A tryptophan sits on a helix of our target, a neutral zinc metallopeptidase from Alphaproteobacteria, with a small alanine beside it and charged residues nearby. Here we compare variants of a 93-residue minibinder that faces this patch. All structures are computer models, and every effect on binding is predicted from them rather than measured.

Target sequence: MARKIANAPSTAEMEAMARTALDRLPGRFTAQMGEIVLLVEEWPDKALLEGFGIENPLGLTGVYEGLPLTERSIEHSGTMPDRIRLFRRPILDEWAERGNETLEHLVAHVVIHEVGHHFGLSDEDMHALEDMAG

Starting binder: PSEESEKKIQSLIDKIQILLDRVEELAKYYGITLDEKYEKIVESFQNGDLDKMKKFLEEEIEENKDKPQDLRNVWKIILRNLKKLIEEIKRSQ

This is the structural model for those sequences.
Amino acid sequence: MARKIANAPSTAEMEAMARTALDRLPGRFTAQMGEIVLLVEEWPDKALLEGFGIENPLGLTGVYEGLPLTERSIEHSGTMPDRIRLFRRPILDEWAERGNETLEHLVAHVVIHEVGHHFGLSDEDMHALEDMAG
Amino acid sequence: PSEESEKKIQSLIDKIQILLDRVEELAKYYGITLDEKYEKIVESFQNGDLDKMKKFLEEEIEENKDKPQDLRNVWKIILRNLKKLIEEIKRSQ
Repeated sequence: MARKIANAPSTAEMEAMARTALDRLPGRFTAQMGEIVLLVEEWPDKALLEGFGIENPLGLTGVYEGLPLTERSIEHSGTMPDRIRLFRRPILDEWAERGNETLEHLVAHVVIHEVGHHFGLSDEDMHALEDMAG
Repeated sequence: PSEESEKKIQSLIDKIQILLDRVEELAKYYGITLDEKYEKIVESFQNGDLDKMKKFLEEEIEENKDKPQDLRNVWKIILRNLKKLIEEIKRSQ
């Protein structure tokens, strides 16, 4: 029983899906993003959940960590790459609850949603990006 | 059977497995002891006896209306996916 959750689908598989979604982002977003560290973790940590006001760890599928463009001064440049953190167990749980969505599509949606929110995209622009991801 | 059907079958199996692990996590969280009926559900799934699994799962849902709502919802989602799995296997034969 414990081995089953570890085997399907793996962190490596989820990372590959997320990297594909990142590679498909339009150049105007990638030009504003420097090098991105992509991390797939099992669960969000407690401090992160508290910062979002989220009680249930299943309620947080990913987060984009980086300074907004307005705060990217010369003093901050080169300190830390932006990070996208995906939380495997919440993502798998959402996928299992949905009836008709592939894991690939769900992972792409999470990545696009986090990037879009970080850069302040409208809901319309977010939907357009999600449609391009398929 | 087609590659698409085989992928759908495997996805449904994976989802049920994830949801069964979720039942164990919620039971632990609430201090609920999972009993022999849970063991029979898991055993039936492992043996591929999906009709028997469905019967035990329907009984579990009916008999445990007083359990926390999120746990009851997970059981219902498992049943939904199991019904889809049974149907997909029949289509592939």

The binder's helix 1 lies across the target's Trp95 and Ala96, while helix 4 meets target Ala96 and Glu97. Replacements are always in the binder, and each variant is built on and compared with the baseline, the best design so far.

## Variant 1: Arg22Gly

What happens when this helix 1 arginine loses its side chain?

Prediction: Computed binding goes down sharply. Arg22 rests against target Leu58, whereas the variant has no reliable docked position. Glycine probably both removes that contact and loosens the helix.

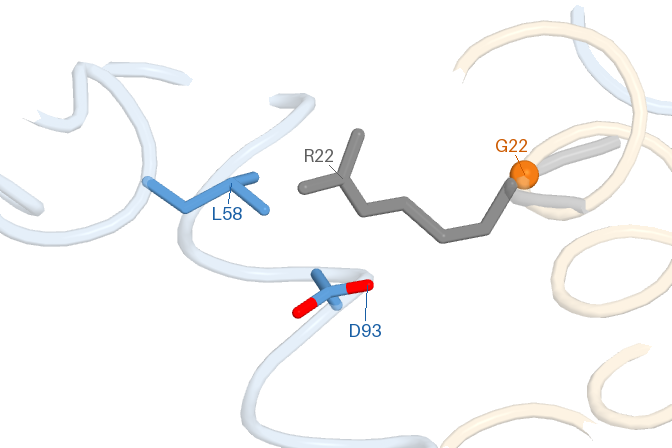
Arg22Gly overlaid on the baseline pose, with the old side chain gray, the new residue orange, and target Leu58 and Asp93 blue. In every panel, a dashed line is a polar contact in that particular model; some don't hold up in repeat predictions, and the text doesn't count them.

## Variant 2: Arg80Asn

Does a shorter, neutral side chain here on helix 4 matter?

Prediction: Computed binding hardly moves, and the baseline stays. Arg80 hydrogen-bonds to the backbone of target Glu97 and asparagine makes no lasting contact, so that bond seems dispensable.

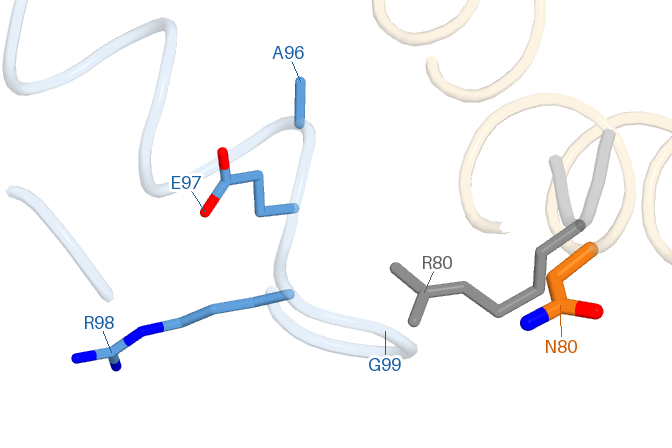
Arg80Asn beside target Ala96 through Gly99.

## Variant 3: Ile18Met

How does flexible methionine compare with branched isoleucine on helix 1?

Prediction: It is predicted to weaken binding greatly. Ile18 nestles among target Ile5, Leu92, Trp95 and Ala96, but the variant cannot be placed with confidence. Both residues are hydrophobic, so shape likely matters.

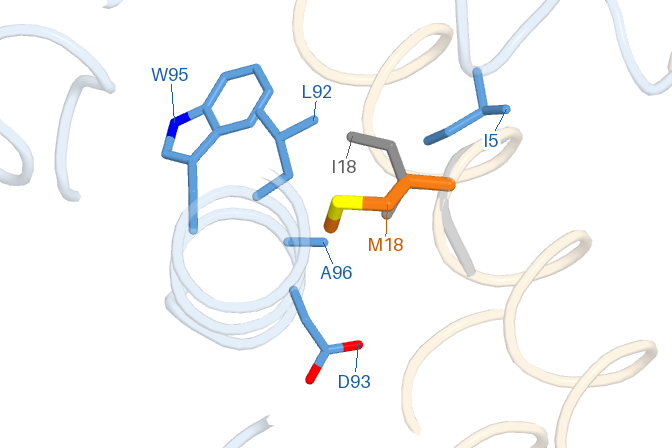
Ile18Met overlaid on the baseline pose, among target Ile5, Leu92, Trp95 and Ala96.

## Variant 4: Arg22Met/Lys84Arg

What if helix 1 gives up an arginine and helix 4 receives one?

Prediction: The variant is predicted to bind far more weakly. In the baseline, Arg22 meets target Leu58 and Lys84 grazes target Gly99. With no dependable model of the new interface, the cause stays open.

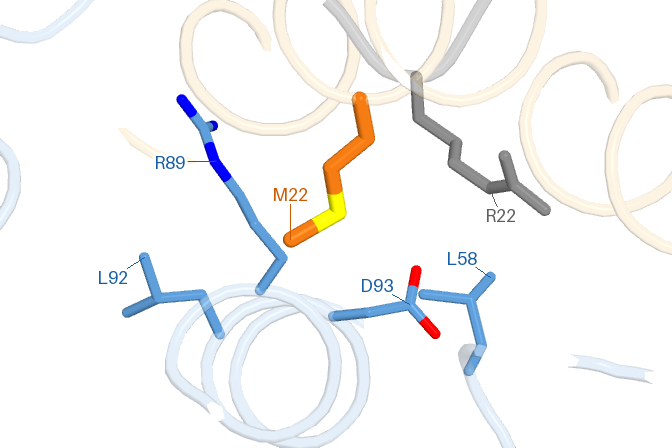
Arg22Met near target Leu58, Arg89, Leu92 and Asp93.

## Variant 5: Gln17Tyr/Ile18Phe

What do two adjacent aromatic rings do on helix 1?

Prediction: Computed binding goes down steeply. Gln17 had touched target Lys4, and Ile18 the hydrophobic patch, but no convincing arrangement now emerges. Crowding at position 18 is plausible, though the pair cannot be separated.

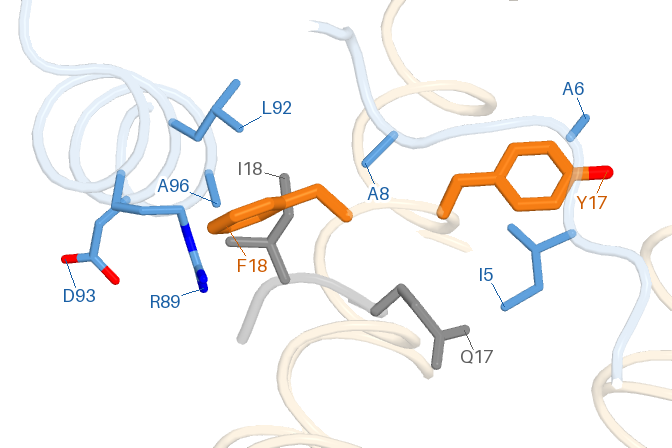
Gln17Tyr/Ile18Phe with target Ile5, Ala8, Leu92 and Ala96.

## Variant 6: Ile77Tyr

And an aromatic ring on helix 4?

Prediction: This replacement is predicted to strengthen binding, and it joins the baseline. Like isoleucine, tyrosine leans on target Glu97, perhaps covering it better with its broad ring. Binder Lys84 also gains a hydrogen bond to the backbone of target Gly99.

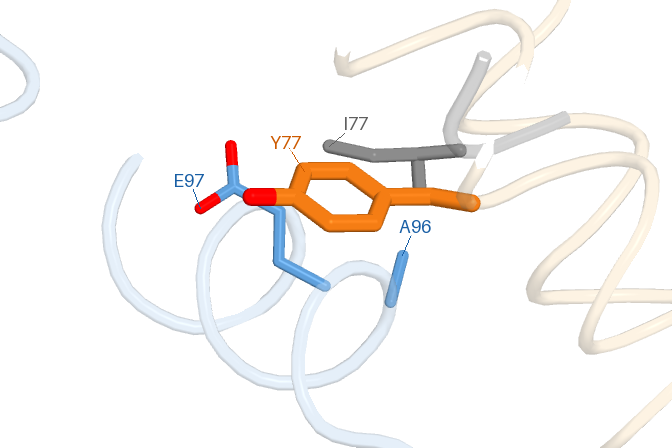
Ile77Tyr next to target Ala96 and Glu97.

## Variant 7: Asp14Val/Lys15Gln

What follows from removing two helix 1 charges beside the target's tryptophan?

Prediction: Computed binding goes up, and both replacements carry forward. Val14 keeps the contact with target Trp95 and adds Ala8, nonpolar neighbors that may suit valine better than aspartate. Gln15 stays against target Trp95 and Ala96. It lacks lysine's hydrogen bond to the backbone of target Arg98, but binder Arg80 picks one up.

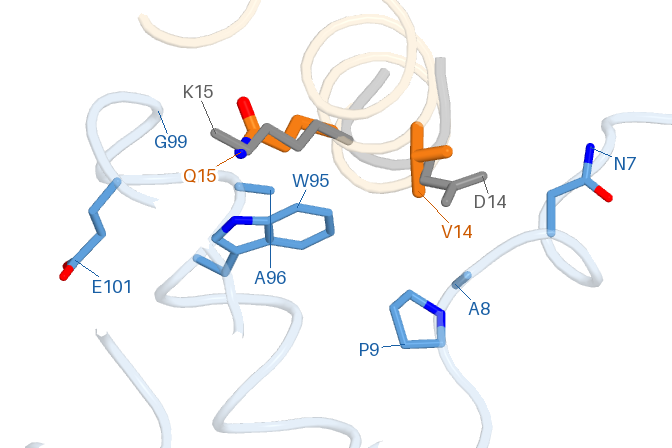
Asp14Val/Lys15Gln with target Ala8, Trp95 and Ala96.

## Variant 8: Gln17Glu/Ile18Val

How does helix 1 respond to an acid beside a smaller branched residue?

Prediction: Computed binding is about level, so neither is kept. Position 17 only skims the target either way. Val18 loses target Trp95 but holds Ile5, Leu92 and Ala96, which may be enough.

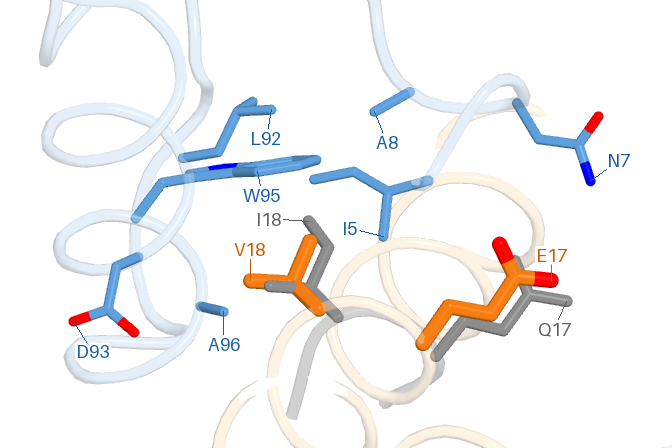
Gln17Glu/Ile18Val near target Ile5, Leu92, Trp95 and Ala96.

## Variant 9: Ser11Tyr/Gln15Thr

What if helix 1 offers the tryptophan a ring and a short, branched side chain?

Prediction: The pair is predicted to weaken binding severely. Ser11 and Gln15 both touch target Trp95, while the variant finds no trustworthy placement, leaving no new contacts to explain the loss.

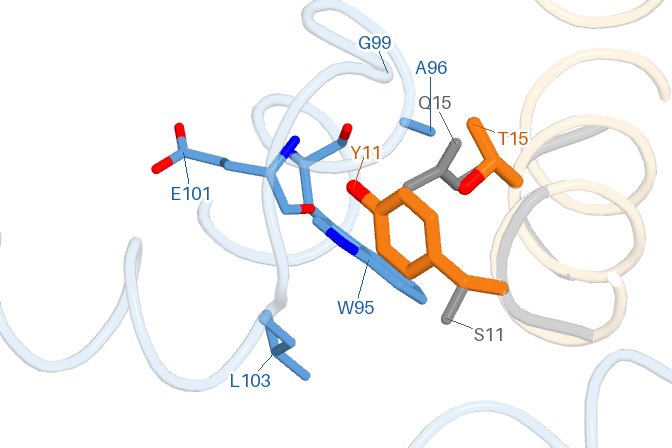
Ser11Tyr/Gln15Thr overlaid on the baseline pose, by target Trp95, Ala96 and Glu101.

## Variant 10: Glu39Asp/Val42Leu

Do conservative replacements on helix 2 register?

Prediction: Computed binding is essentially unchanged, as is the baseline. Neither acid at 39 engages the target steadily, and Leu42 drops valine's contact with target Met1, suggesting these positions are peripheral.

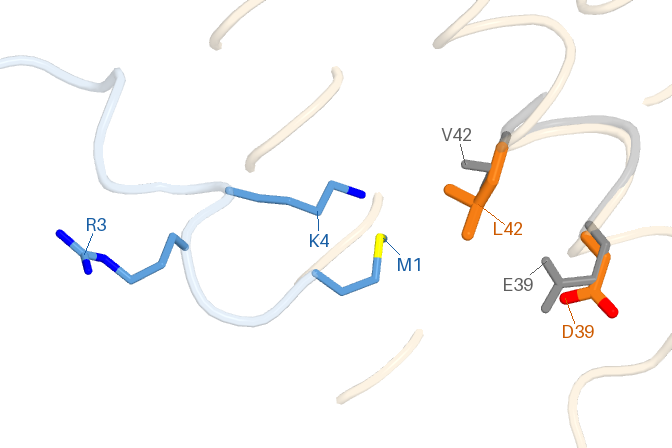
Glu39Asp/Val42Leu with target Met1, Arg3 and Lys4.

## Variant 11: Tyr77Lys

How does a positive charge on helix 4 fare opposite the target's glutamate?

Prediction: The variant is predicted to bind more weakly, so tyrosine stays. Lysine still lies against target Glu97 and even adds a salt bridge. An exposed charge pair, competing with water, may be worth less than the ring's packing.

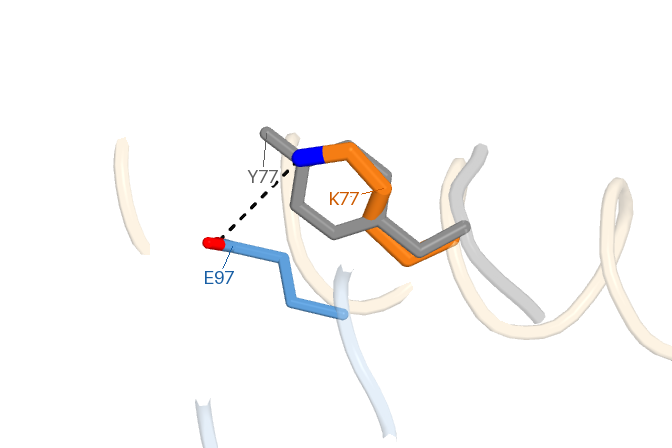
Tyr77Lys facing target Glu97.

## Variant 12: Ser11Asp/Gln15Met

What about a small acid and a flexible hydrophobic residue, one turn apart on helix 1?

Prediction: This variant is predicted to bind more tightly and becomes the baseline. Asp11 touches target Trp95 as serine did. Met15 retains target Trp95 and Ala96 and also reaches Gly99. That wider nonpolar coverage may help, although neither replacement is tested alone.

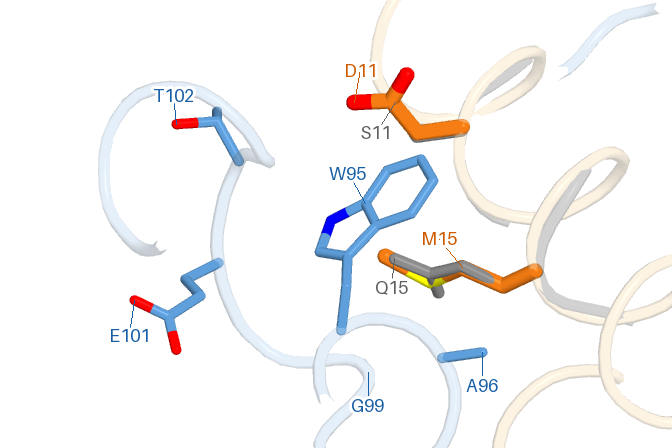
Ser11Asp/Gln15Met around target Trp95, Ala96 and Gly99.

## Variant 13: Met15Tyr/Leu20Asp

What comes of adding a ring and another acid to helix 1?

Prediction: Computed binding goes down a long way. Tyr15 keeps methionine's contacts and hydrogen-bonds to target Trp95 and the Glu101 backbone. Position 20, previously unengaged, forms a salt bridge with target Arg3. These contacts do not explain the decline.

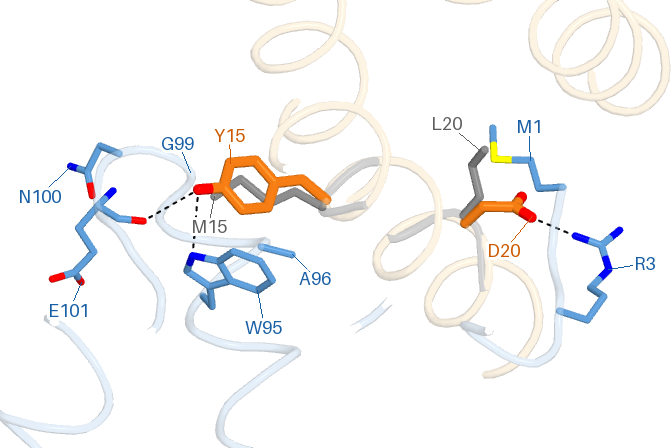
Met15Tyr/Leu20Asp with target Arg3, Trp95 and Glu101.

## Variant 14: Asp11Leu/Gln17Glu

Suppose position 11 turns hydrophobic and an acid appears farther along helix 1?

Prediction: Much weaker binding is expected. Asp11 had rested on target Trp95 and Gln17 had brushed target Asn7, but the variant's placement is uncertain. Gln17Glu was tolerated in variant 8, so suspicion leans toward leucine.

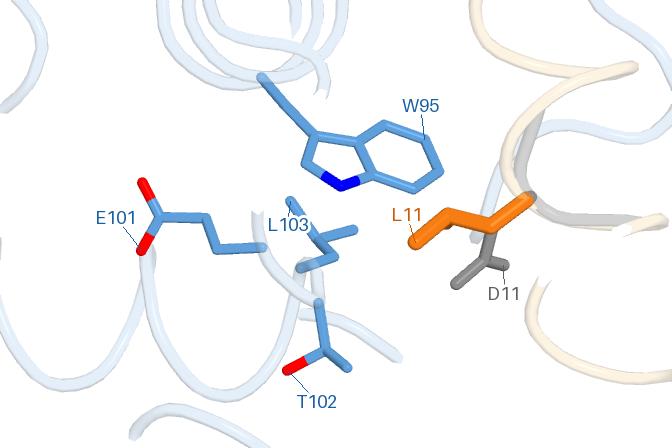
Asp11Leu overlaid on the baseline pose, near target Trp95 and Glu101 through Leu103.

## Variant 15: Asn81Leu/Lys84Met

What if two polar residues on helix 4 become nonpolar?

Prediction: Computed binding holds roughly steady, and the baseline stands. Hydrogen bonds to the backbone of target Ala96 and Gly99 give way to glancing contacts, and binder Arg22 loses the baseline's salt bridge with target Asp93. None of these links appears essential.

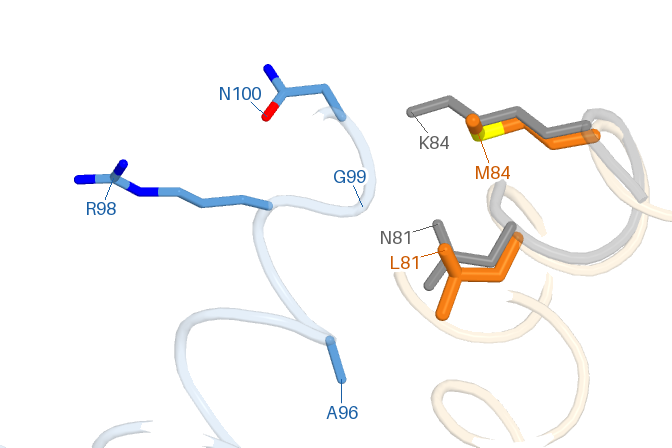
Asn81Leu/Lys84Met beside target Ala96 and Gly99.

## Variant 16: Lys84Arg

What does this helix 4 replacement do on its own?

Prediction: Computed binding is much the same, so lysine remains. Arginine hydrogen-bonds to the target backbone at Arg98 as well as Gly99, but binder Arg80 loses its own bond to target Arg98, possibly an even trade.

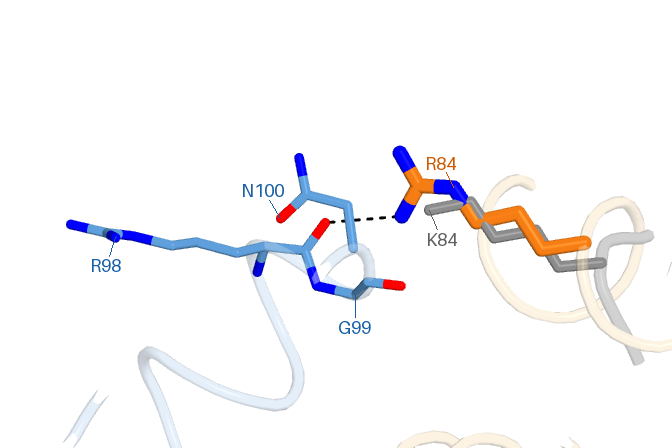
Lys84Arg with target Arg98, Gly99 and Asn100.

## Variant 17: Ile18Phe/Lys84Val

How does a larger residue on helix 1 combine with a smaller one on helix 4?

Prediction: The combination is predicted to bind much more weakly. Phe18 keeps target Leu92 but exchanges Ile5, Trp95 and Ala96 for charged Arg89 and Asp93, suggesting the ring fits the hydrophobic patch poorly. Binder Ile13 and Gln17 gain contacts around target Ile5, while positions 80 and 84 lose hydrogen bonds to the target backbone.

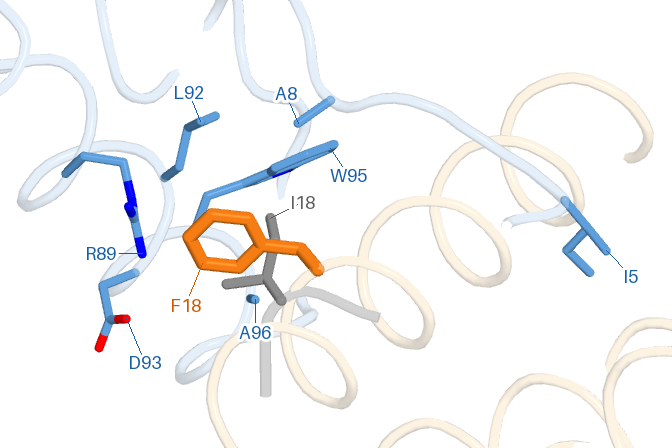
Ile18Phe among target Ile5, Arg89, Leu92, Asp93 and Trp95.

## Variant 18: Asp11Leu/Glu24Gly

What happens when leucine and glycine replace two helix 1 acids?

Prediction: Computed binding goes down heavily. In the baseline, Asp11 meets target Trp95 and Glu24 forms a salt bridge with target Arg3. The variant has no reliable fit, and either replacement could be responsible.

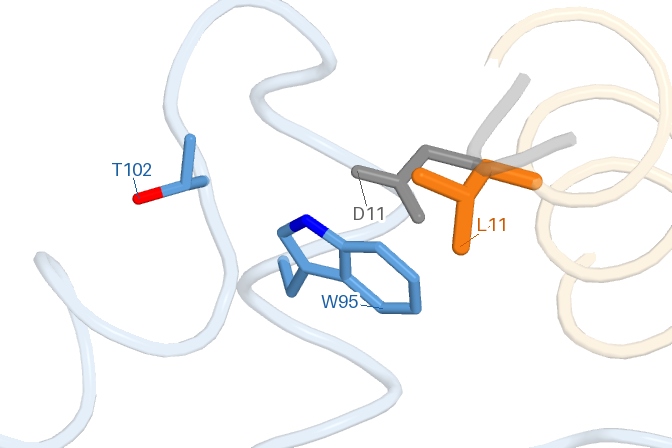
Asp11Leu beside target Trp95 and Thr102.

## Variant 19: Leu19Tyr/Leu20Trp

How do large aromatics compare with two leucines on helix 1?

Prediction: They are predicted to weaken binding greatly, so the leucines stay. Leu19 touches only target Ala96, whereas Tyr19 adds packing and hydrogen bonds with target Asp93 and Glu97, and Trp20 reaches target Arg3. Other hydrogen bonds rearrange, and binder Arg22 loses its salt bridge to target Asp93. The contacts offer no clear explanation for so large a loss.

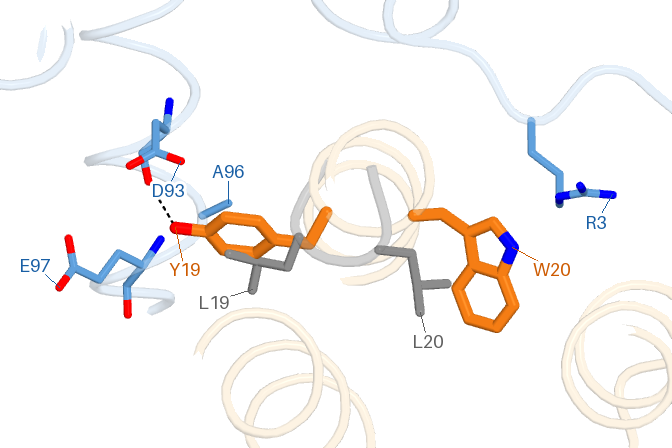
Leu19Tyr/Leu20Trp with target Arg3, Asp93, Ala96 and Glu97.

## What this target wants

The best design is variant 12, which carries Ser11Asp/Asp14Val/Lys15Met/Ile77Tyr relative to the start and is predicted to bind far more tightly.

Final binder: PSEESEKKIQDLIVMIQILLDRVEELAKYYGITLDEKYEKIVESFQNGDLDKMKKFLEEEIEENKDKPQDLRNVWKYILRNLKKLIEEIKRSQ

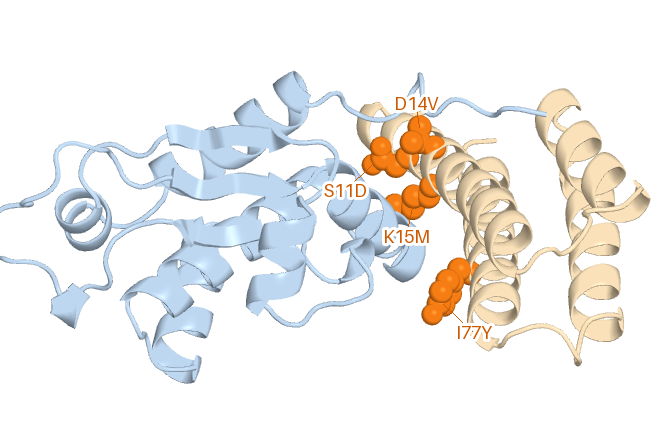
The final complex, with the target pale blue, the binder pale orange and side chains that differ from the start as orange spheres.

The predictions favor a closely fitted nonpolar face on helix 1, covering target Trp95, Ala96, Leu92 and Ile5. In the binder, that means a compact branched residue at 18, valine at 14 and flexible methionine at 15, with something small and polar at 11. The last three preferences rest on paired replacements.

Around that core, the models favor keeping binder Arg22 near target Leu58 and Asp93, and placing tyrosine at 77 against target Glu97. The hydrogen bonds from binder positions 80, 81 and 84 look negotiable.

The predictions argue against methionine at 18, glycine at 22 and lysine at 77. On paired evidence, they also discourage leucine at 11, methionine at 22 and aromatics along this stretch of helix 1. Extra salt bridges and hydrogen bonds do not by themselves raise computed binding, which seems to depend more on side chains of a fitting shape.